# Mutational analysis of a minibinder against a Streptomyces cupin

The target is a cupin from Streptomyces.

Target sequence: MANEVAPAVIAATTSLPPELAVAAVPEDERVWVPQAPDVWFRPLLFNTVTGQWCNLLKVTAAGIVSRHRHPGAVFGYVIKGKWHYYEHPWVAEQGHFVYEPPGEIHTLAVPEDCAEMITFFNISGAMIYLDEENRNTGYEDVFTKIDMARAHYAANGLGADYVDQFIR

Starting binder sequence: SDEEERRRLRRDLMNNSAFQRFLRDNLARIRALGGLSDDEIIDILADRFINQFRDLFDGNPDLEEYGREYIKRYLRQLLGQ

In silico complex, binder last:
């Protein structure tokens, strides 16, 4: 006796965190959070369940942006301009996808012929900032990035709650 | 060289948690007092930063001036200028 079984119906679930879509061009330039002179980040997603965050990084002057190690993987996609790591021979240019394995030490720089660089980064775990002797000079994770954005939005008139839309 | 020292100083200043905490805390305090223009706030906080972290500059006036202008640019960004 052959039993024909109808395919299972895959029900939509209502228990998941809400979706998130963020416009490519911000309607309000105050969304850019200063990170350093000529360096800003724009939040896209703060995933507090996984300890990951996504942002755009904008750099408007040539030179070294950071020296760091990340204990988790990093994925990048170059939206505008270009950048490189001193430790590697390749240049990340517009349209390039970059995978950075955990544990690497990188010195990120924007070359002199690049007026503006914008790159999407998905970062897992942390950014451990280093000096030239590899001593720890700074630390960021999803929670410190939330705090930084919240403080900036409170100070610039968007309001402290503006960051909540990116938190999951 | 002087250029190499400036590049090292820039790198040491970027993404340093102690420096960012110092600037954010002092900015919040001085703004709460009221009565100062943005330019006055920037000058005061740059002076406080240079004094607090004087060892970064090795007593070199050119490095102090570079660091001061670097911090002032960051403060201008924080204040929306």
């Amino acid at each position: 006796m052959a039993n024909e079984v109808a395919p299972a119906v895959i029900a939509a679930t209502t228990s998941l965190p809400p979706e998130l879509a963020v416009a490519a061009v911000p309607e309000d330039e105050r969304v850019w959070v200063p990170q350093a002179p000529d360096v800003w980040f724009r939040p896209l997603l703060f995933n507090t369940v996984t300890g990951q965050w996504c942002n755009l990084l904008k750099v408007t002057a040539a030179g070294i942006v950071s020296r760091h190690r990340h204990p988790g993987a990093v994925f990048g996609y170059v939206i505008k301009g270009k950048w490189h790591y001193y430790e590697h021979p390749w240049v990340a240019e517009q349209g390039h996808f970059v995978y950075e394995p955990p544990g690497e030490i990188h010195t990120l720089a924007v070359p002199e012929d690049c007026a503006e660089m914008i790159t999407f980064f998905n970062i897992s775990g942390a950014m451990i900032y280093l000096d030239e002797e590899n001593r720890n000079t700074g630390y960021e994770d999803v929670f410190t990035k939330i705090d930084m954005a919240r403080a900036h939005y409170a100070a610039n008139g968007l309001g402290a709650d503006y960051v909540d839309q990116f938190i999951r | 060289s002087d250029e190499e020292e400036r590049r090292r100083l820039r790198r040491d200043l970027m993404n340093n948690s102690a420096f960012q905490r110092f600037l954010r805390d002092n900015l919040a305090r001085i703004r709460a007092l009221g009565g100062l223009s943005d330019d006055e706030i920037i000058d005061i906080l740059a002076d406080r930063f240079i004094n607090q972290f004087r060892d970064l500059f090795d007593g070199n006036p050119d490095l102090e001036e570079y660091g001061r202008e670097y911090i002032k640019r960051y403060l201008r960004q924080l204040l929306g200028q």

All structures and effects described here are computed by a prediction model, not measured, and real binding may differ.

## Trial 1: Ser17 to Leu, Leu45 to Ala

Binder Ser17, in helix 2, hydrogen-bonds to the target backbone at Thr137 and Tyr139, while Leu45, in helix 3, has no lasting target contact. With leucine and alanine in their places, predicted affinity is higher, and this variant becomes the template, the design that receives further mutations. Leu17 keeps the backbone bond to Thr137 and packs against the target's Tyr129, Gly138, Tyr139 and Glu140. Covering these strands with a larger nonpolar side chain probably explains the gain, although Ala45 is not tested separately.

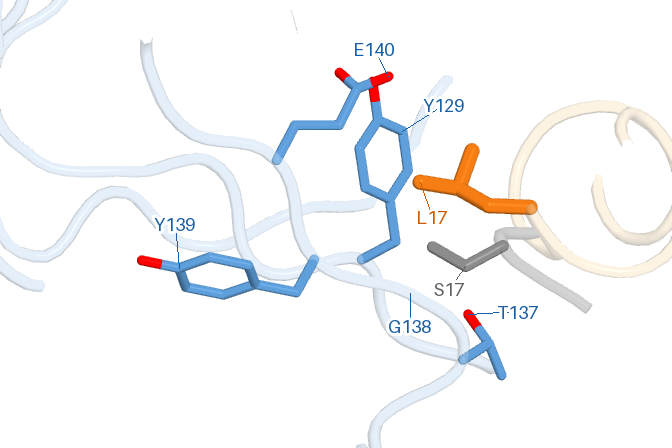
Ser17 to Leu beside target Tyr129 and Tyr139, with the old side chain gray, the new one orange and target residues blue. Only one of the repeated predictions is pictured each time, with dashes for its possible hydrogen bonds; the description keeps to bonds found in a majority of the models.

## Trial 2: Arg11 to Tyr, Asn15 to Thr, Gln77 to Phe

In helix 1, Arg11 forms a salt bridge with target Glu132, and Asn15 hydrogen-bonds to target Arg67 and Thr137. Gln77, in helix 4, bonds to the target backbone at Ala36 and Asp38. The variant is predicted to bind far worse. It has no reliable placement, plausibly because a charge pair and side-chain hydrogen bonds disappear together.

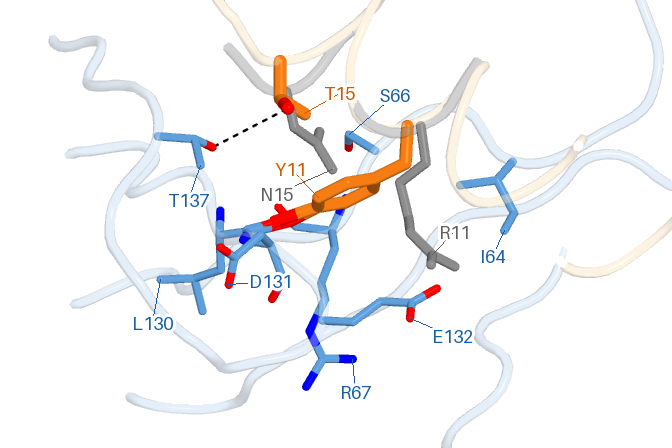
Arg11 to Tyr and Asn15 to Thr, with target Arg67, Glu132 and Thr137.

## Trial 3: Asn15 to Leu, Asn16 to Leu, Tyr74 to Leu

Asn15 lies against target Ser66 and Arg67, the loop residue Asn16 touches target Thr137, and Tyr74, in helix 4, covers target Pro34 through Pro37. Predicted affinity is much lower with three leucines. The new contacts are uncertain, but leucine offers neither amide hydrogen bonds nor an aromatic face, and either loss could matter.

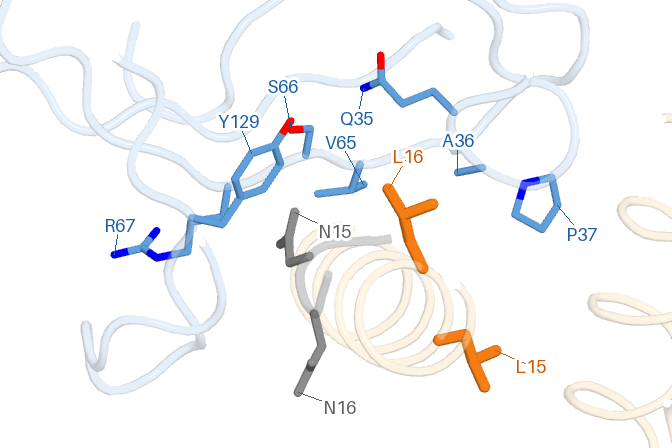
Asn15 to Leu and Asn16 to Leu, overlaid on the template's pose near target Ser66, Arg67 and Tyr129.

## Trial 4: Arg24 to Val, Gln77 to Met

Arg24, in helix 2, grazes target Met148. Gln77 supplements its hydrogen bonds by packing against target Pro34, Pro37 and Trp40. Predicted affinity is essentially unchanged, and the template stays. Val24 loses contact, while Met77 keeps the packing and adds target Asp38, perhaps offsetting the hydrogen bonds it gives up.

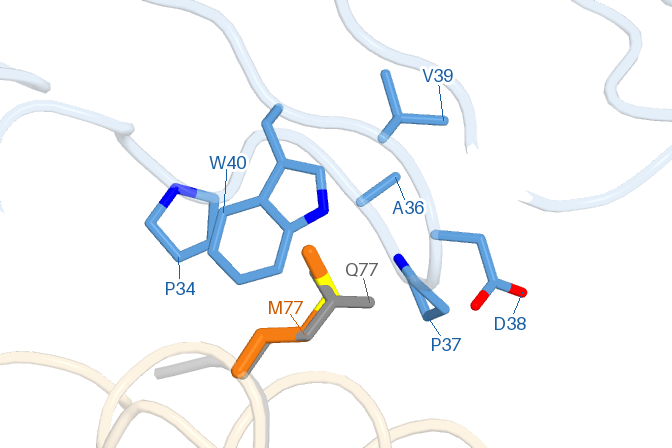
Gln77 to Met, with target Pro34, Pro37, Asp38 and Trp40.

## Trial 5: Asn15 to Ser, Leu17 to Ser

Asn15 bonds to target Arg67 and Thr137, and Leu17 covers the strands around target Tyr129 and Tyr139. The double serine variant is predicted to bind worse. Both small side chains only brush the target, consistent with a need for leucine's bulk at position 17, though the two effects are not separated.

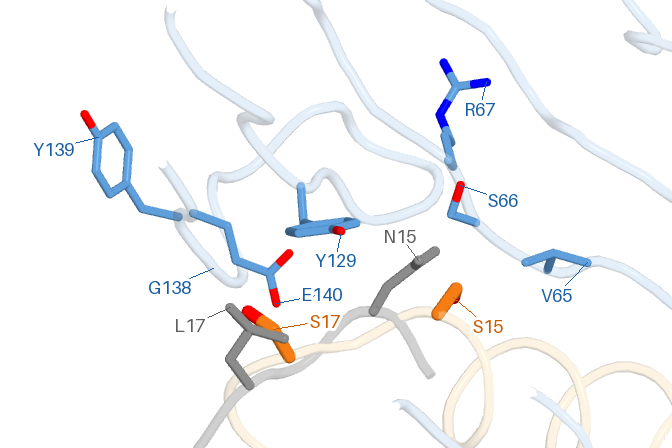
Asn15 to Ser and Leu17 to Ser, with target Arg67, Tyr129 and Tyr139.

## Trial 6: Gln20 to Met, Tyr70 to Ser, Tyr74 to Arg

Gln20, in helix 2, lightly contacts target Gln35 and Ala36, while both helix 4 tyrosines rest on target Pro37. These mutations leave predicted affinity far lower. No dependable pose emerges. Aromatic rings pack well against proline, so removing both probably weakens this patch.

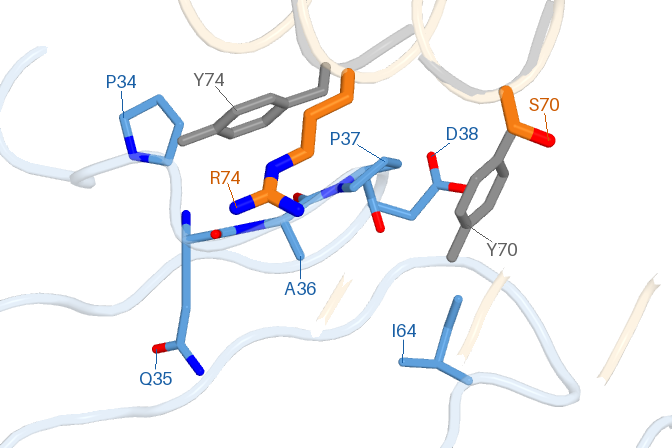
Tyr74 to Arg and Tyr70 to Ser, overlaid on the template's pose near target Pro34 through Asp38.

## Trial 7: Asn16 to Ser, Arg24 to Phe

Asn16 sits against target Thr137, and Arg24 just reaches target Met148. The pair of mutations gives much lower predicted affinity, with no trustworthy contacts to inspect. Since valine is tolerated at position 24 in trial 4, losing Asn16 or adding a bulky ring seems a likelier cause than losing arginine.

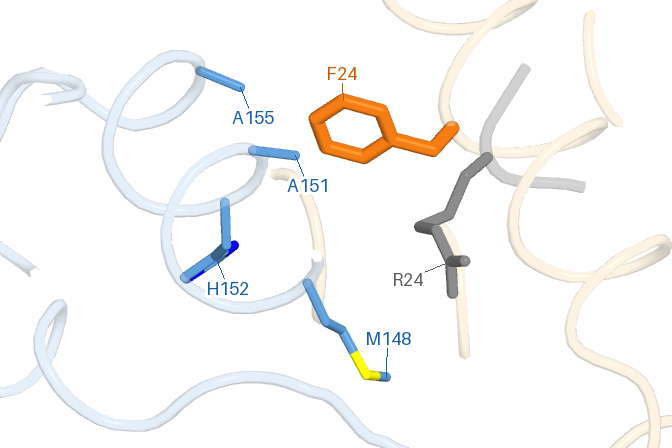
Arg24 to Phe, with target Met148, His152 and Ala155.

## Trial 8: Arg11 to Lys, Leu78 to Tyr

Arg11 pairs with target Glu132, and Leu78, in helix 4, touches target Pro34. The resulting design is predicted to bind far worse, and its position on the target is unresolved. Lysine preserves the charge, so its shorter reach or crowding by tyrosine may be responsible.

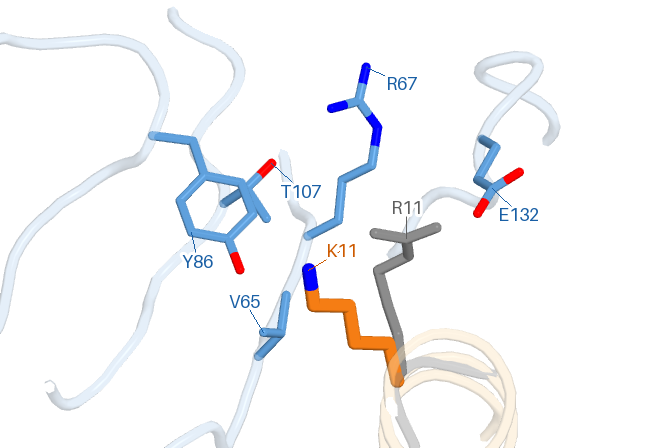
Arg11 to Lys, overlaid on the template's pose near target Arg67 and Glu132.

## Trial 9: Tyr70 to Arg, Arg73 to Val, Gln77 to Met

Along helix 4, Tyr70 and Gln77 contact target Pro37, and Arg73 forms a salt bridge with target Asp38. Predicted affinity drops sharply. The complex cannot be modelled with confidence. Because Met77 is tolerated in trial 4, suspicion falls on the lost ring and salt bridge.

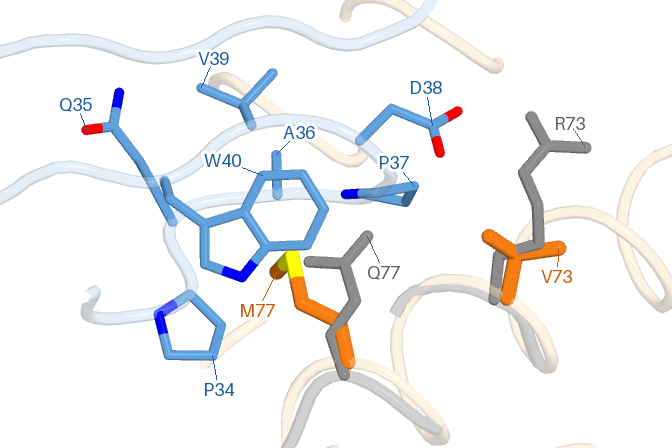
Gln77 to Met and Arg73 to Val, overlaid on the template's pose near target Pro37, Asp38 and Trp40.

## Trial 10: Arg10 to Lys, Tyr74 to Leu

Arg10, in helix 1, has no stable target contact in the template, whereas Tyr74 spans target Pro34 through Pro37. This combination is predicted to bind much worse. Its pose is uncertain, but removal of the interface ring is the more plausible cause.

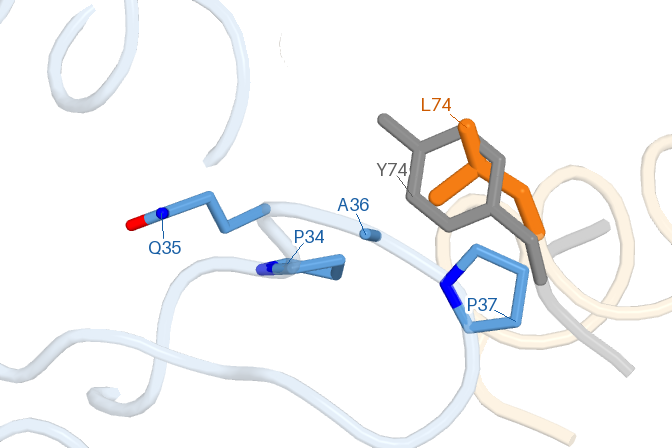
Tyr74 to Leu, with target Pro34 through Pro37.

## Trial 11: Arg10 to Ser, Tyr74 to Leu

Leucine again replaces the ring covering target Pro34 through Pro37, and the noncontacting Arg10 now becomes serine. Predicted affinity is lower than the template's. Leu74 reaches only target Ala36 and Pro37, and Asn15 loses target Ser66 and Arg67. Binder Arg8 also approaches the like-charged target Arg135. Reduced packing and repulsion may both contribute, but the contacts do not explain why the penalty is milder than in trial 10.

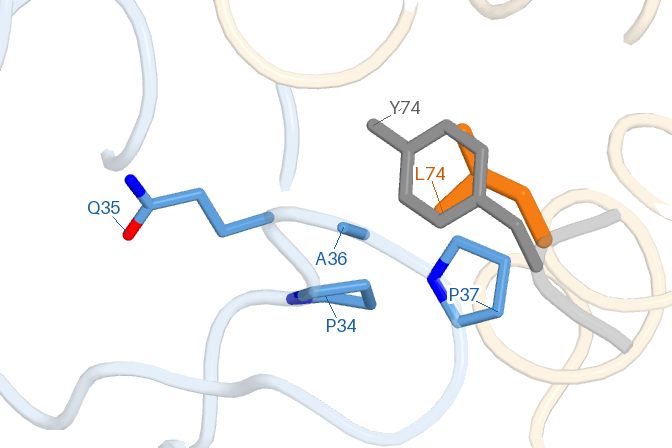
Tyr74 to Leu beside target Pro34, Gln35, Ala36 and Pro37.

## Trial 12: Met14 to Arg, Asn15 to Ser, Tyr74 to Phe

Met14, in helix 1, packs against target Ala36 and Val65. Asn15 bonds to target Arg67 and Thr137, and Tyr74 covers target Pro34 through Pro37. Predicted affinity is far higher, and all three mutations enter the template.

Arg14 forms a salt bridge with target Asp38 and hydrogen-bonds to the target backbone at Pro37, Ala61 and Ile64. Ser15 keeps the asparagine's hydrogen bonds, Phe74 rests on target Ala36 and Pro37, and Arg24 gains bonds to the target backbone at Pro34 and Gln35. Arg14 may contribute most, as its long, charged side chain links two target loops, but no variant isolates it.

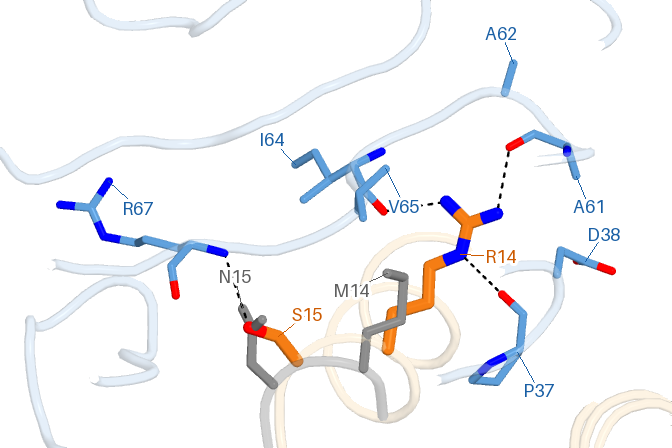
Met14 to Arg and Asn15 to Ser, with target Asp38, Ala61, Ile64 and Arg67.

## Trial 13: Asn16 to Ser, Gln77 to Ile, Leu78 to Asn

Asn16 touches target Thr137, Leu78 touches target Pro34, and Gln77 now bonds to the target backbone at Ala36, Asp38 and Val39. Against the new template, the variant is predicted to bind far worse. No clear binding mode emerges. Isoleucine cannot supply glutamine's side-chain bonds, and asparagine is a poor nonpolar partner for proline, so several losses may combine.

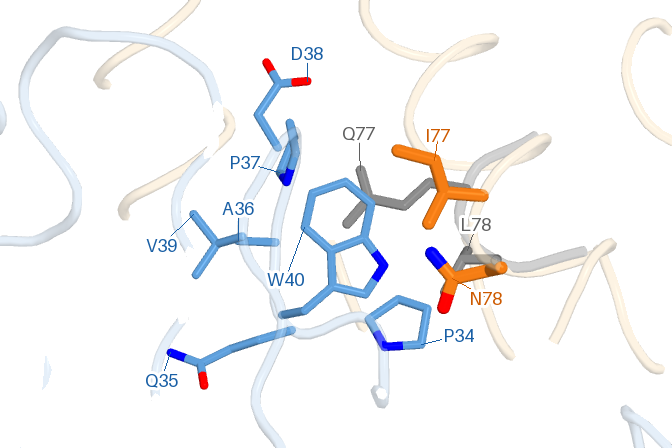
Gln77 to Ile and Leu78 to Asn, overlaid on the template's pose near target Pro34 through Trp40.

## Trial 14: Arg24 to Pro, Arg73 to Val

Arg24 bonds to target Pro34 and Gln35 and lies against Met148, while Arg73 pairs with target Asp38. Replacing both makes predicted affinity much lower. Neither new residue holds a target contact, and Asn16 loses target Thr137. The missing polar interactions probably matter, and proline may also distort helix 2.

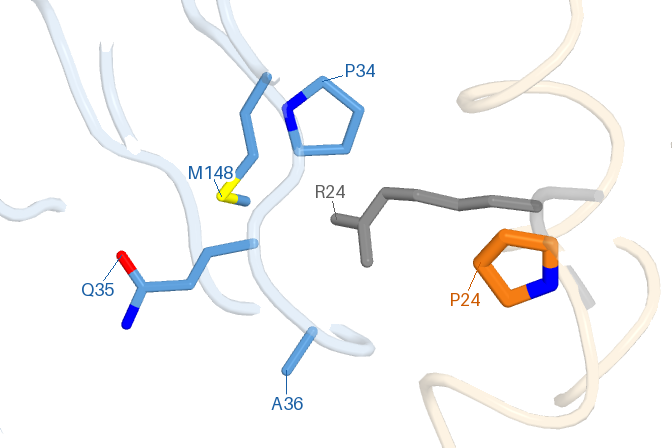
Arg24 to Pro, with target Pro34, Gln35 and Met148.

## Trial 15: Asn16 to Leu, Leu78 to Met

Asn16 and Leu78 contact target Thr137 and Pro34, respectively. The mutant is predicted to bind far worse. Both replacements keep those partners, and some contacts form elsewhere, but Ser15 and Leu17 lose their backbone bonds to Thr137, and Gln77 no longer packs against target Pro37. Asn16 may therefore shape the binder loop so that its neighbours can bond, although Met78 could share responsibility.

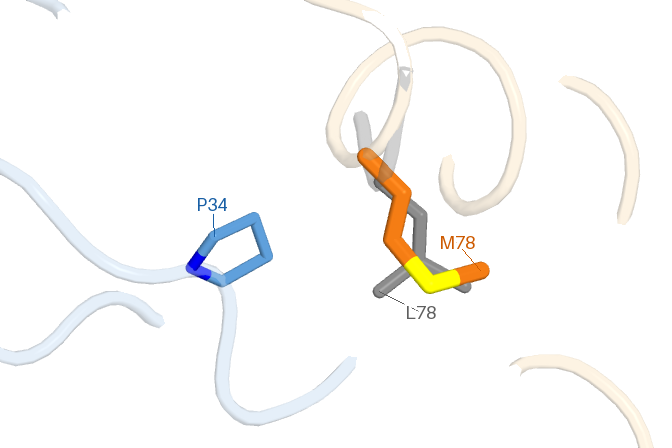
Leu78 to Met, with target Pro34.

## Trial 16: Gln20 to Leu, Asn60 to Asp, Gln81 to Ile

Gln20 rests on target Ala36, while the loop residues Asn60 and Gln81 make no persistent target contact. Predicted affinity stays about level, so the template is retained. Leu20 also packs against Ala36 and the other two remain unengaged, suggesting that this contact does not require an amide.

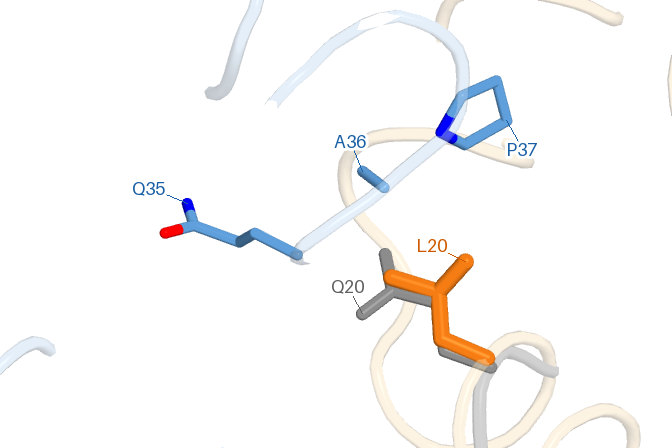
Gln20 to Leu, with target Gln35, Ala36 and Pro37.

## Trial 17: Phe19 to Tyr, Ile30 to Leu, Leu33 to Gln

None of these helix 2 residues consistently touches the target. The variant is predicted to bind about as well as the template and is not carried forward. The replacements also stay out of the interface, which probably accounts for the result.

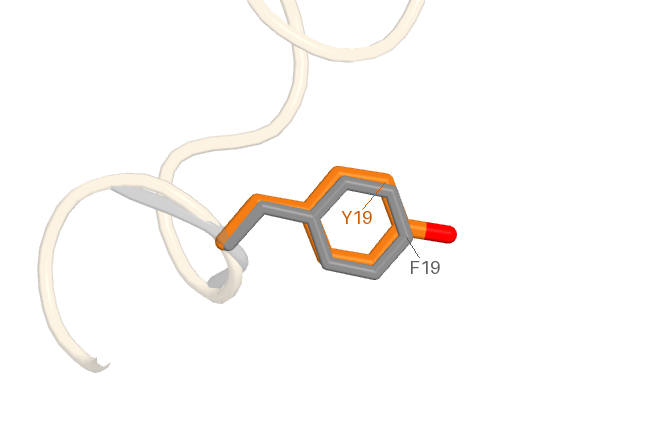
Phe19 to Tyr, with no target residue near enough to draw.

## Final design and interface preferences

The best design comes from trial 12 and is predicted to bind far better than the start. Its mutations are Met14 to Arg, Asn15 to Ser, Ser17 to Leu, Leu45 to Ala and Tyr74 to Phe.

Final binder sequence: SDEEERRRLRRDLRSNLAFQRFLRDNLARIRALGGLSDDEIIDIAADRFINQFRDLFDGNPDLEEYGREYIKRFLRQLLGQ

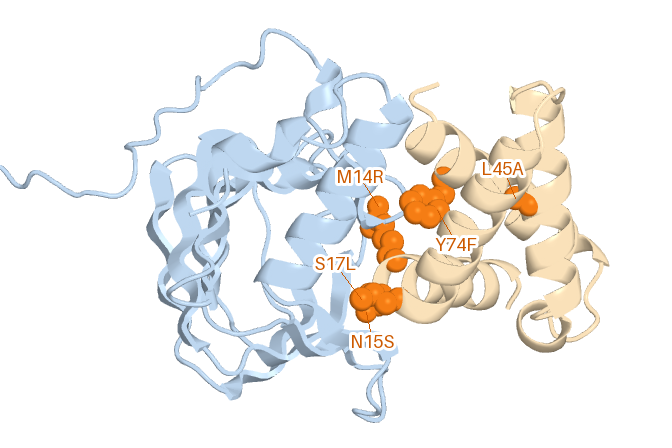
The final complex, with the target pale blue, the binder pale orange and side chains that differ from the start as orange spheres.

The predictions favor a binder that combines charge pairs, hydrogen bonds to the target backbone and nonpolar packing, though individual roles are inferred from grouped mutations. Arginine suits position 11, facing target Glu132, and positions 14 and 73, facing target Asp38. Along the strands around target Thr137, the preferred set is a small polar residue at 15, asparagine at 16 and leucine at 17. The target's Pro34 to Trp40 segment favors aromatic rings at 70 and 74, leucine at 78, glutamine or possibly methionine at 77, and hydrogen bonds from Arg24.

The same predictions argue against replacing Asn16, removing those rings or salt bridges, and placing proline within helix 2. Position 20 and the sampled sites away from the interface appear more tolerant.